# Reading the interface of a minibinder and a betaproteobacterial transporter

The binder covers a surface of its target, a transporter protein from Betaproteobacteria (possibly a single domain of it), made up of several β-strands, neighbouring helical turns and both ends of the chain. Hydrophobic side chains lie there alongside serines and positively charged residues.

Target sequence: MAISARNLFKGKVTALKEGPIHAEVEITTTGGDKIVATLTEASVSSLGLGIGKEAVAVVKAPWVTLLTGTPEYRFSARNQLQGTVSALLKGAVNCQVTVALPGGSTVSAMVTNAAAAELCLAEGTPVTVLFKASHVFVGVPV

Starting binder, 92 residues: HSKAEEEAAIRERAIEIALNILMYMAEVEDVKEDPAAAQALRDERRDFIEKNRKDYDITIKRKNGEILIDVKKKGSGLGWLLAGKDEAADNQ

Here is the predicted structure of the unmutated complex.
Amino acid sequence: MAISARNLFKGKVTALKEGPIHAEVEITTTGGDKIVATLTEASVSSLGLGIGKEAVAVVKAPWVTLLTGTPEYRFSARNQLQGTVSALLKGAVNCQVTVALPGGSTVSAMVTNAAAAELCLAEGTPVTVLFKASHVFVGVPV
Amino acid sequence: HSKAEEEAAIRERAIEIALNILMYMAEVEDVKEDPAAAQALRDERRDFIEKNRKDYDITIKRKNGEILIDVKKKGSGLGWLLAGKDEAADNQ
Repeated sequence: MAISARNLFKGKVTALKEGPIHAEVEITTTGGDKIVATLTEASVSSLGLGIGKEAVAVVKAPWVTLLTGTPEYRFSARNQLQGTVSALLKGAVNCQVTVALPGGSTVSAMVTNAAAAELCLAEGTPVTVLFKASHVFVGVPV
Repeated sequence: HSKAEEEAAIRERAIEIALNILMYMAEVEDVKEDPAAAQALRDERRDFIEKNRKDYDITIKRKNGEILIDVKKKGSGLGWLLAGKDEAADNQ
């Protein structure tokens, strides 16, 4: 059995806001898509993060929420990305939805078939992609 | 081929290994209410790690609600480090 539901964003650190315990790390892909992660200061140190550092951001598809339209949100999710559904792959209960972002990245989300129907998801549907900064893994090459 | 191309290939394999380990860990957490399914995924993760330890040094550390995954090619020390929230700790 292979684990297939993941999102990987390759880029560079473009912002680093450090607090006493946690830091907020912004990774910008080559195409300009921006992903925000929250890490402990210990992890920032262990990874050697700083502006310009090559890094990847990873988030699994079930932690990604999709919304249709252009909703006004007051929401704690630091990642709110506008995109367009480019594919749907229906399973027995769940649907894997692929969203194309303006910077050329793709995002996979895992939603129930019922949710996909309620949102009227189809290829071409505009959506907002939401996920929490605390659900983002950060990696660096060594 | 150049040294830089060789190093990039080593790192590409290292990140693939690290991502699979991360995904197995997340998947175990997703099925934790089904002990047989969770154990099957743990066994698959163990087998995947053991297979890759023939060529790569693989270390997984859990501390302070976070996971650090370290994957490096034996001999060269080139690879990837990944860090993020430990889902098992967060669910408690």

The binder's first helix lies across target Ile3, Leu8, Val58, Lys60 and Phe137. Its third strand and the preceding loop form backbone hydrogen bonds with target Val138, Val140 and Val142. All structures and binding outcomes here are computer predictions, not measurements. Each mutant is made from the running best and compared with it, beginning with the starting binder.

## The first helix and the paired strand

Does Arg11Glu + Leu22Phe + Met23Phe strengthen the binder's hold on the target?

No, predicted binding gets far weaker, and the changes are dropped. Originally, binder Arg11 hydrogen-bonds to the backbone of target Val142, Leu22 rests against target Phe137, and Met23 meets target Ile3, Ala5 and Arg6. The mutant cannot be placed reliably on the target. Charge reversal or crowding by the rings could be responsible, but their effects cannot be separated.

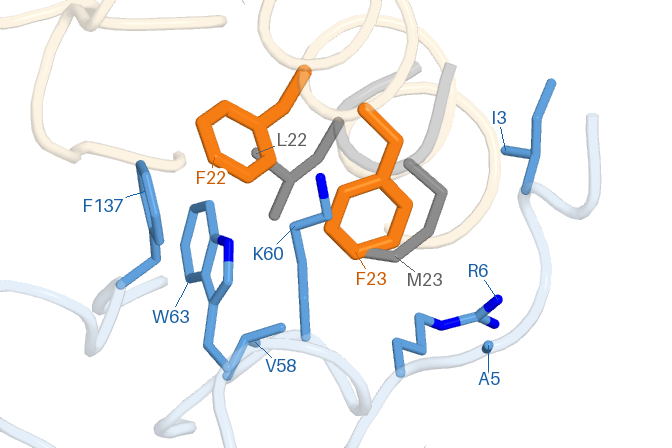
Met23Phe and Leu22Phe, with old side chains gray and new ones orange, near target Ile3, Arg6 and Phe137 in blue. In every panel, a dashed line is a polar contact in that particular model; the text counts only contacts that most of the models share.

In which direction does Leu82Gln push binding?

Sharply downward in the prediction, so leucine stays. Binder Leu82 sits against target Gly139, midway along the paired strands, whereas the mutant has no dependable bound arrangement. A polar amide is plausibly costly to bury here.

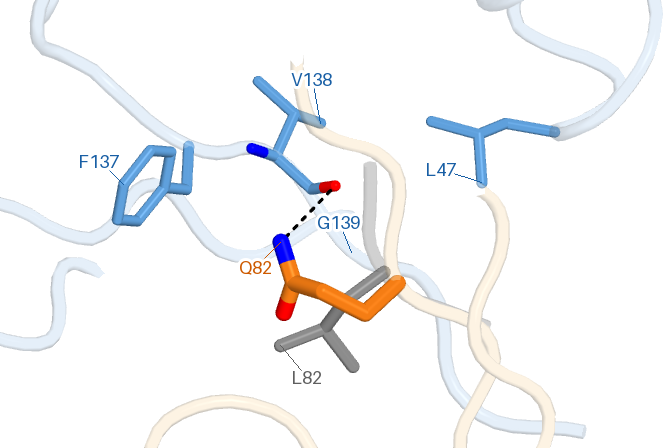
Leu82Gln beside target Phe137, Val138 and Gly139.

What does Gly84Val + Lys85Phe do to the binder's affinity?

It greatly lowers predicted affinity, and neither change is kept. Both binder positions originally only skim the target. Val84 now meets target Phe137 and Phe85 reaches target His22, Thr40 and Ser134, but binder Glu87 loses its salt bridge to target Lys60 and its contact with Trp63. The added bulk may displace the following loop.

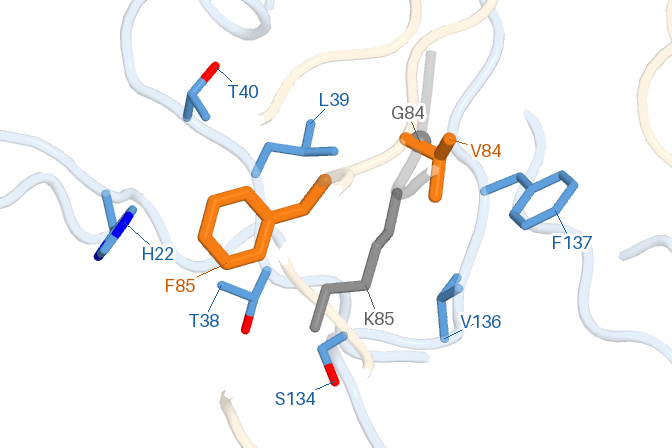
Gly84Val and Lys85Phe near target His22, Thr40, Ser134 and Phe137.

Does Arg11Lys tighten the binder's grip?

No, predicted binding stays roughly where it was, and arginine is retained. Lysine keeps the positive charge but gives up the hydrogen bond to target Val142. Binder Leu81 also loses contact with target Leu47, and binder Glu87 its salt bridge to target Lys60, apparently at little cost.

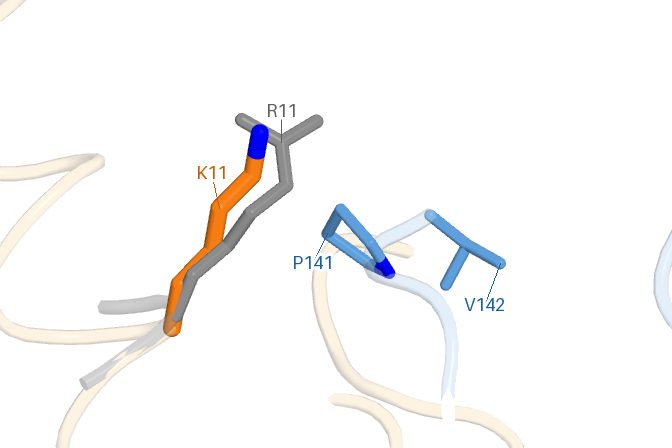
Arg11Lys beside target Pro141 and Val142.

Which way does Gly79Phe + Ala83His move binding?

Far downward, as modelled, so the starting binder remains the running best. Binder Gly79 and Ala83 make backbone hydrogen bonds to target Val142 and Val138 respectively, and the alanine also touches target Leu47. No trustworthy complex emerges for the mutant. A large ring at either position might obstruct the strand pairing.

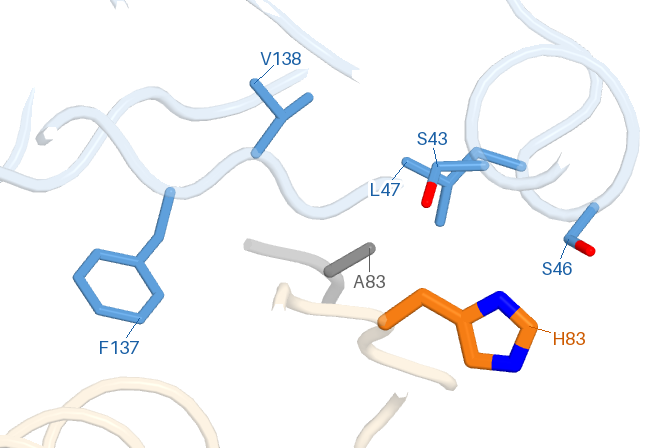
Ala83His among target Ser43, Leu47 and Val138.

## Around target Val56 and the C-terminal strand

What does Ile15Met do to affinity?

It raises predicted affinity, and this mutant becomes the running best. Binder Ile15 grazes target Val56, while methionine grazes target Lys10. Binder Leu81 gains contact with target Val140 as binder Leu82 loses contact with target Gly139. A flexible, unbranched side chain may fit more easily, though these small shifts do not clearly explain the gain.

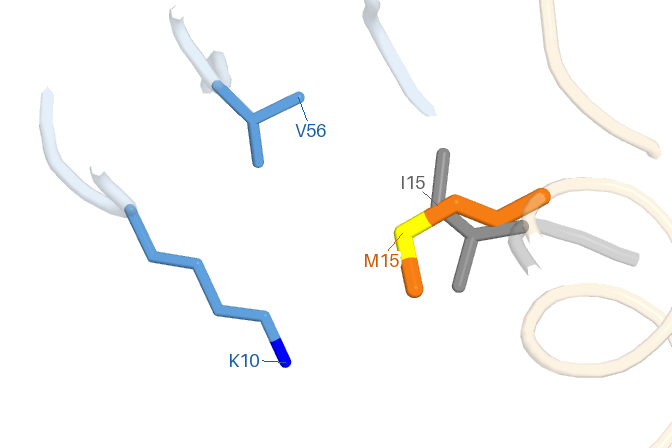
Ile15Met near target Lys10 and Val56.

Does Met23Tyr + Gly77Tyr + Trp80Leu strengthen binding?

No, computed binding gets weaker, and the changes are set aside. Binder positions 23 and 77 keep much the same contacts. Binder Trp80, however, spans target Val56, Gly139, Val140 and Pro141, while leucine reaches only Val140. That lost coverage is a plausible cause, despite a new salt bridge from binder Glu12 to target Lys10, but it is not tested alone.

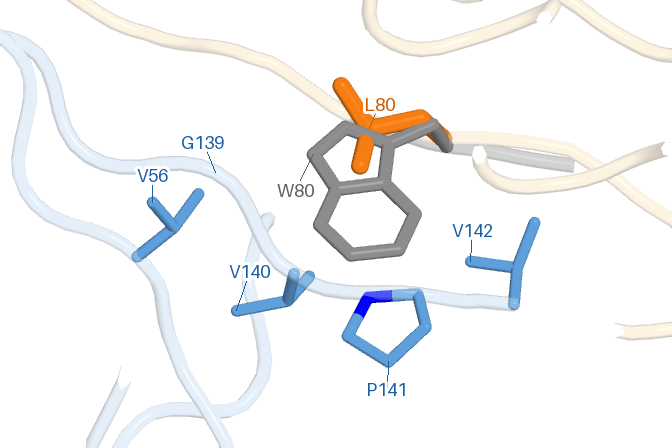
Trp80Leu with target Val56, Gly139, Val140 and Pro141.

In which direction does Trp80Phe + Asp90His push binding?

Upward in the prediction, and both changes enter the running best. Binder Phe80 covers the same target residues as tryptophan, suggesting that a smaller aromatic ring suffices. Position 90 has no lasting target contact before or after. Binder Arg11 and Met15 settle against target Val142 and Lys10 respectively, while binder Lys72 eases away from Val142. Neither change can be credited alone.

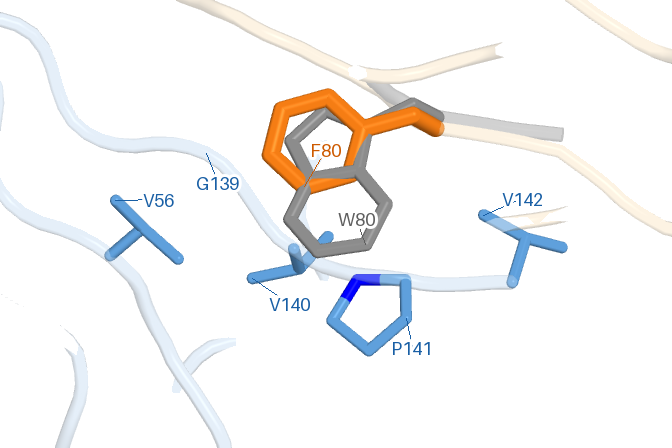
Trp80Phe with target Val56, Gly139, Val140 and Pro141.

What does Leu19Val + Met23Leu + Leu81Lys do to affinity?

Nothing meaningful: predicted affinity holds steady, and the running best stands. Binder Val19 still meets target Arg6, Leu8 and Val58, and Leu23 still meets target Ile3 and Arg6. Binder Lys81 trades nonpolar contact with target Leu47 and Val140 for a hydrogen bond to the backbone of target Ser46. Its own backbone bond to Val140 survives, which may explain the tolerance.

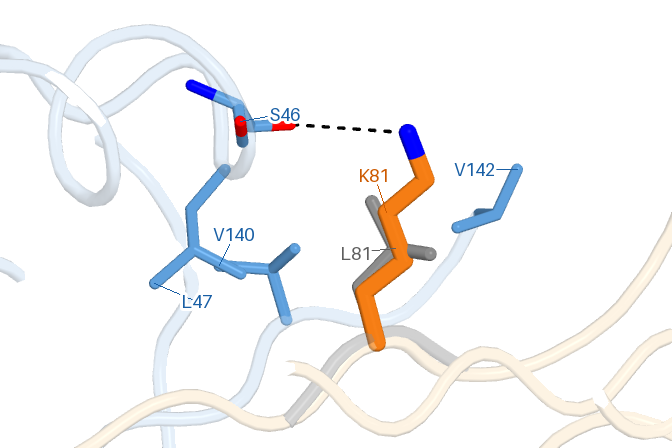
Leu81Lys near target Ser46, Leu47, Val140 and Val142.

## Around target Ser4, Lys60 and Trp63

Does Glu27Asp strengthen the binder's hold?

No, modelled binding stays about level, and the mutant is not adopted. Binder Glu27 only brushes target Ala2. The shorter aspartate touches target Ile3, hydrogen-bonds to Ser4 and forms a salt bridge with Lys60. These contacts bring no clear gain, perhaps because stripping water from the charged groups offsets them.

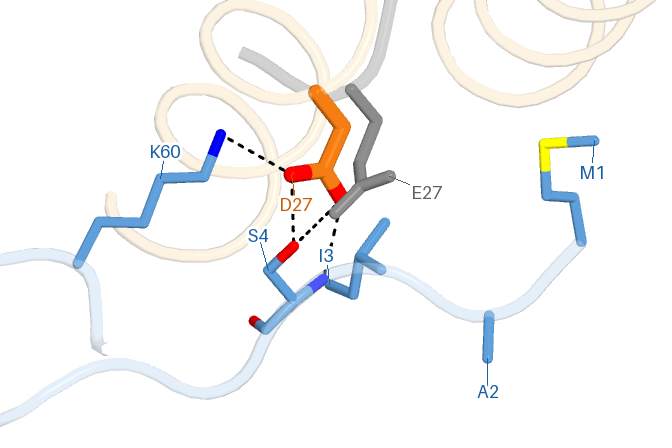
Glu27Asp near target Ala2, Ile3, Ser4 and Lys60.

Which way does Leu19Val + Glu27Asp + Lys72Arg push binding?

Upward, as computed, and all three changes are carried forward. Binder Val19 keeps leucine's partners, Asp27 again engages target Ser4 and Lys60, and Arg72 lies against target Val142, which lysine hardly reaches. Binder Ala26 gains a backbone hydrogen bond to target Lys60 and contact with Trp63. The first two changes also appear in neutral mutants, so Arg72 or the combination may be what matters.

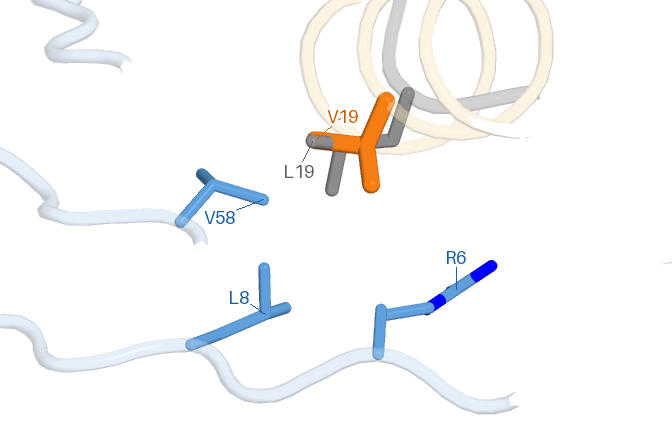
Leu19Val facing target Arg6, Leu8 and Val58.

What does Glu87Pro do to affinity?

It raises predicted affinity, and proline joins the running best. Binder Glu87 leans on target Trp63, whereas Pro87 meets target Phe137. Binder Asp30 gains a hydrogen bond to Trp63, and binder Lys85 loses one to target His22. Proline may stiffen the loop while offering a nonpolar ring to this aromatic patch.

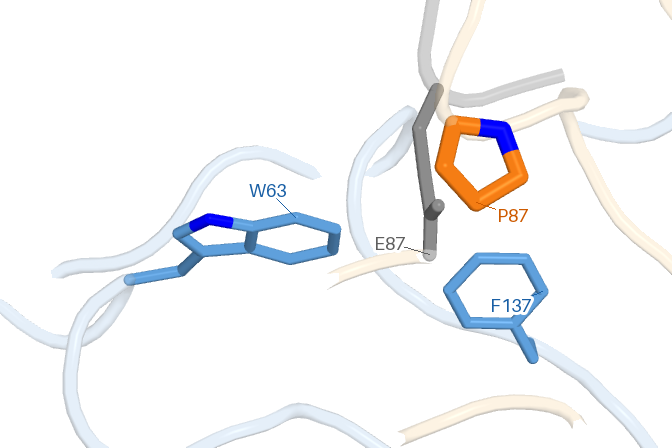
Glu87Pro near target Trp63 and Phe137.

Does Leu22Tyr + His90Met strengthen binding?

No, predicted binding is roughly unchanged, and neither is kept. Binder Tyr22 adds target Trp63 to leucine's contact with Phe137. Binder His90 by now touches target Trp63 and His135, as does methionine. Losses elsewhere, including binder Pro87 against target Phe137 and binder Met15 against target Val56, may cancel the gains.

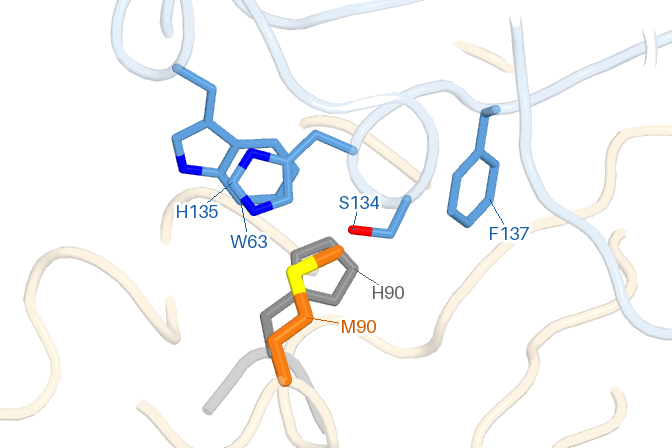
His90Met beside target Trp63, His135 and Phe137.

## The rim and the target's chain ends

In which direction does Leu81His push binding?

Nowhere: the prediction stays put, and leucine remains. Binder His81 exchanges nonpolar contacts with target Val140 and Val142 for contacts with Ser46 and Leu47, including a hydrogen bond to the serine. As with lysine, the backbone bond to Val140 persists, suggesting that it matters more than the side chain.

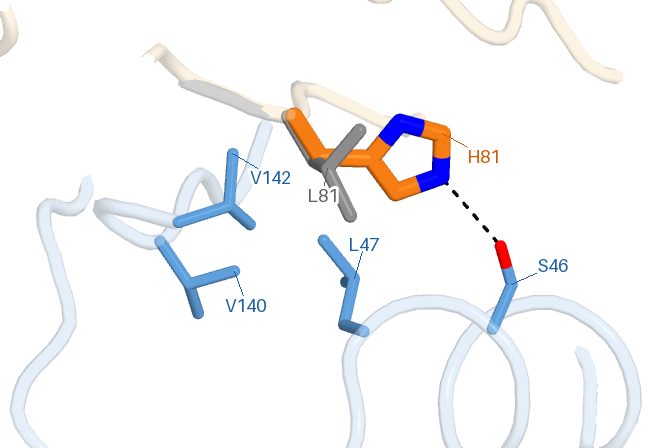
Leu81His among target Ser46, Leu47, Val140 and Val142.

What does Asn20Thr + Ile67Val do to affinity?

Predicted affinity holds steady, so the running best is unchanged. Binder Thr20 makes lighter contact with target Ile3 than asparagine does, and binder position 67 only skims target Phe137 with either side chain. Both positions seem peripheral enough to accept trimming.

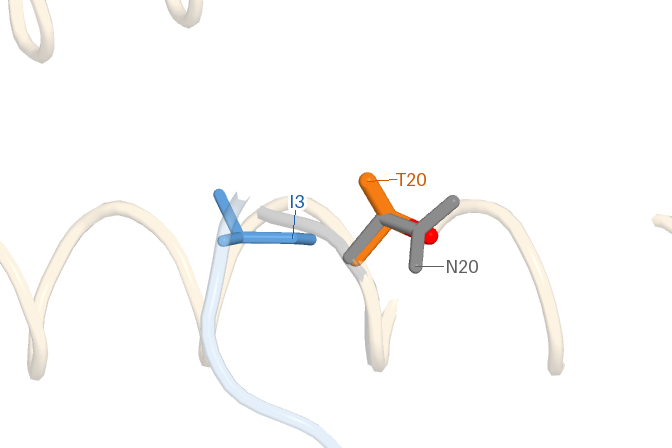
Asn20Thr next to target Ile3.

Does His90Glu tighten the binder's grip?

No, computed binding stays about the same, and histidine is retained. Binder His90 rests against target Trp63 and His135, while glutamate merely grazes His135. Binder Glu66 gains a hydrogen bond to the backbone of target Thr40. Together with the methionine mutant, this suggests that position 90 contributes little.

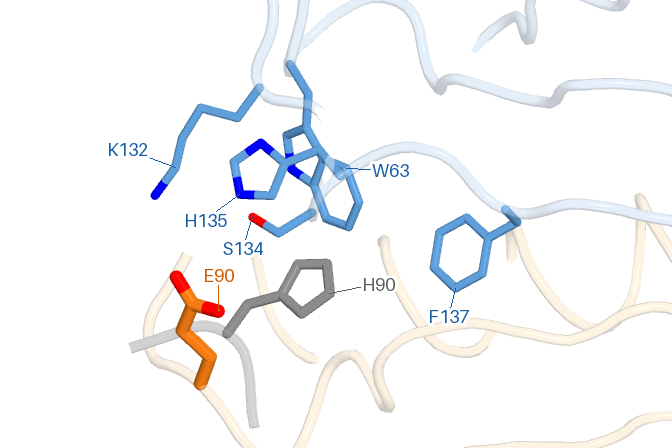
His90Glu near target Trp63, Lys132 and His135.

Which way does Arg11Glu + Leu41Val + Phe80Trp move binding?

Steeply downward in the prediction, and the changes are discarded. Binder Val41 still touches target Met1, and Trp80 keeps phenylalanine's partners. Binder Glu11, however, loses arginine's hydrogen bond to target Val142 and most of its contact with Pro141 and Val142. Val142 ends the modelled chain, so its carboxylate may repel glutamate. This fits both Glu11 mutants and the tolerated lysine, although Arg11Glu is never tested alone.

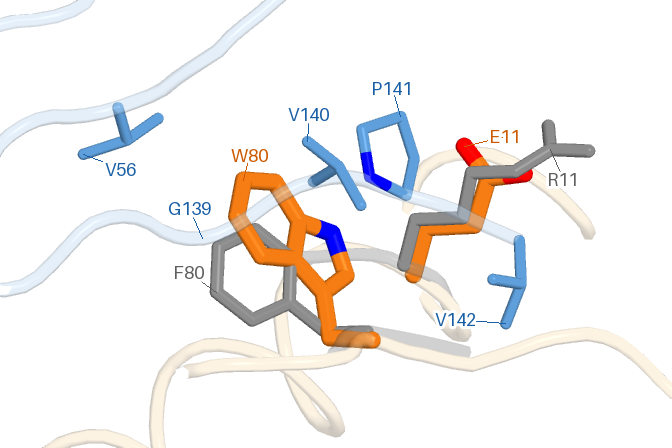
Phe80Trp and Arg11Glu near target Val56, Pro141 and Val142.

What does Glu33Gly do to affinity?

Nothing meaningful is predicted, and glutamate stays. This binder loop position has no persistent target contact with either residue, so removing its side chain probably takes little from the interface.

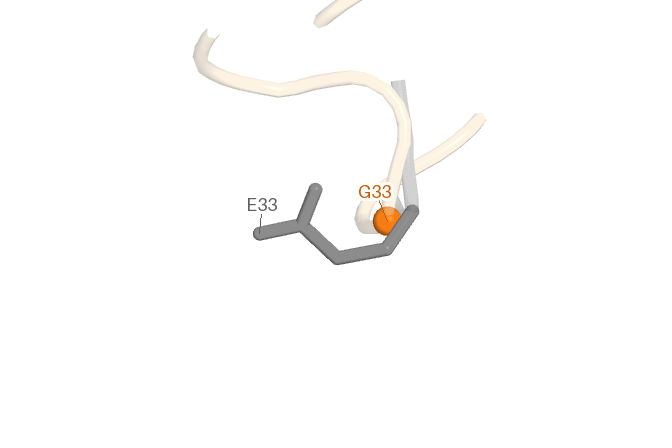
Glu33Gly, with no target residue close enough to be drawn.

## The whole interface

The best design overall carries Ile15Met + Leu19Val + Glu27Asp + Lys72Arg + Trp80Phe + Glu87Pro + Asp90His. It is predicted to bind far better than the starting binder, and its interface is modelled with confidence.

Final binder: HSKAEEEAAIRERAMEIAVNILMYMADVEDVKEDPAAAQALRDERRDFIEKNRKDYDITIKRKNGEILIDVRKKGSGLGFLLAGKDPAAHNQ

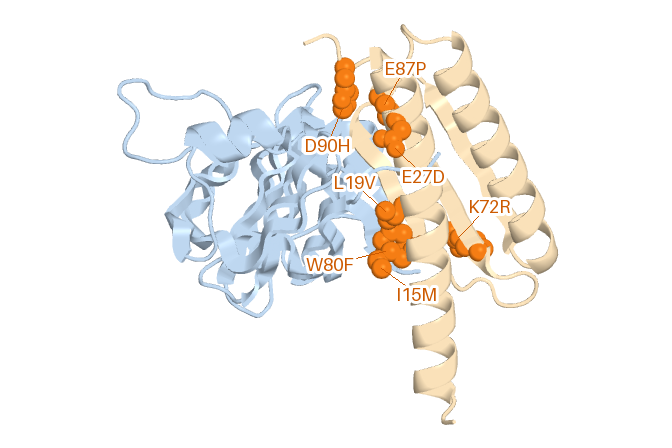
The final complex, with the target pale blue, the binder pale orange and side chains that differ from the start as orange spheres.

The predictions favor a binder that pairs with target Val142, Val140 and Val138 through its backbone at positions 79, 81 and 83. Along that stretch they favor an aromatic ring at 80, leucine at 82 and small residues at 79, 83 and 84, while 81 accepts polar alternatives. Near target Val142, they favor a positive charge at binder position 11, with Arg72 alongside in the best design.

On the binder's first helix, the favored face has methionine at 15 and aliphatic or methionine side chains at 19, 22 and 23, followed by aspartates at 27 and 30 facing target Lys60. Proline at binder position 87 suits the patch around target Phe137, and binder positions 20, 33, 67 and 90 appear permissive.

The predictions argue against glutamine at binder position 82. Less certainly, because the changes come in combinations, they also argue against glutamate at 11, leucine at 80, and added bulk at 79, 83, 84 and 85.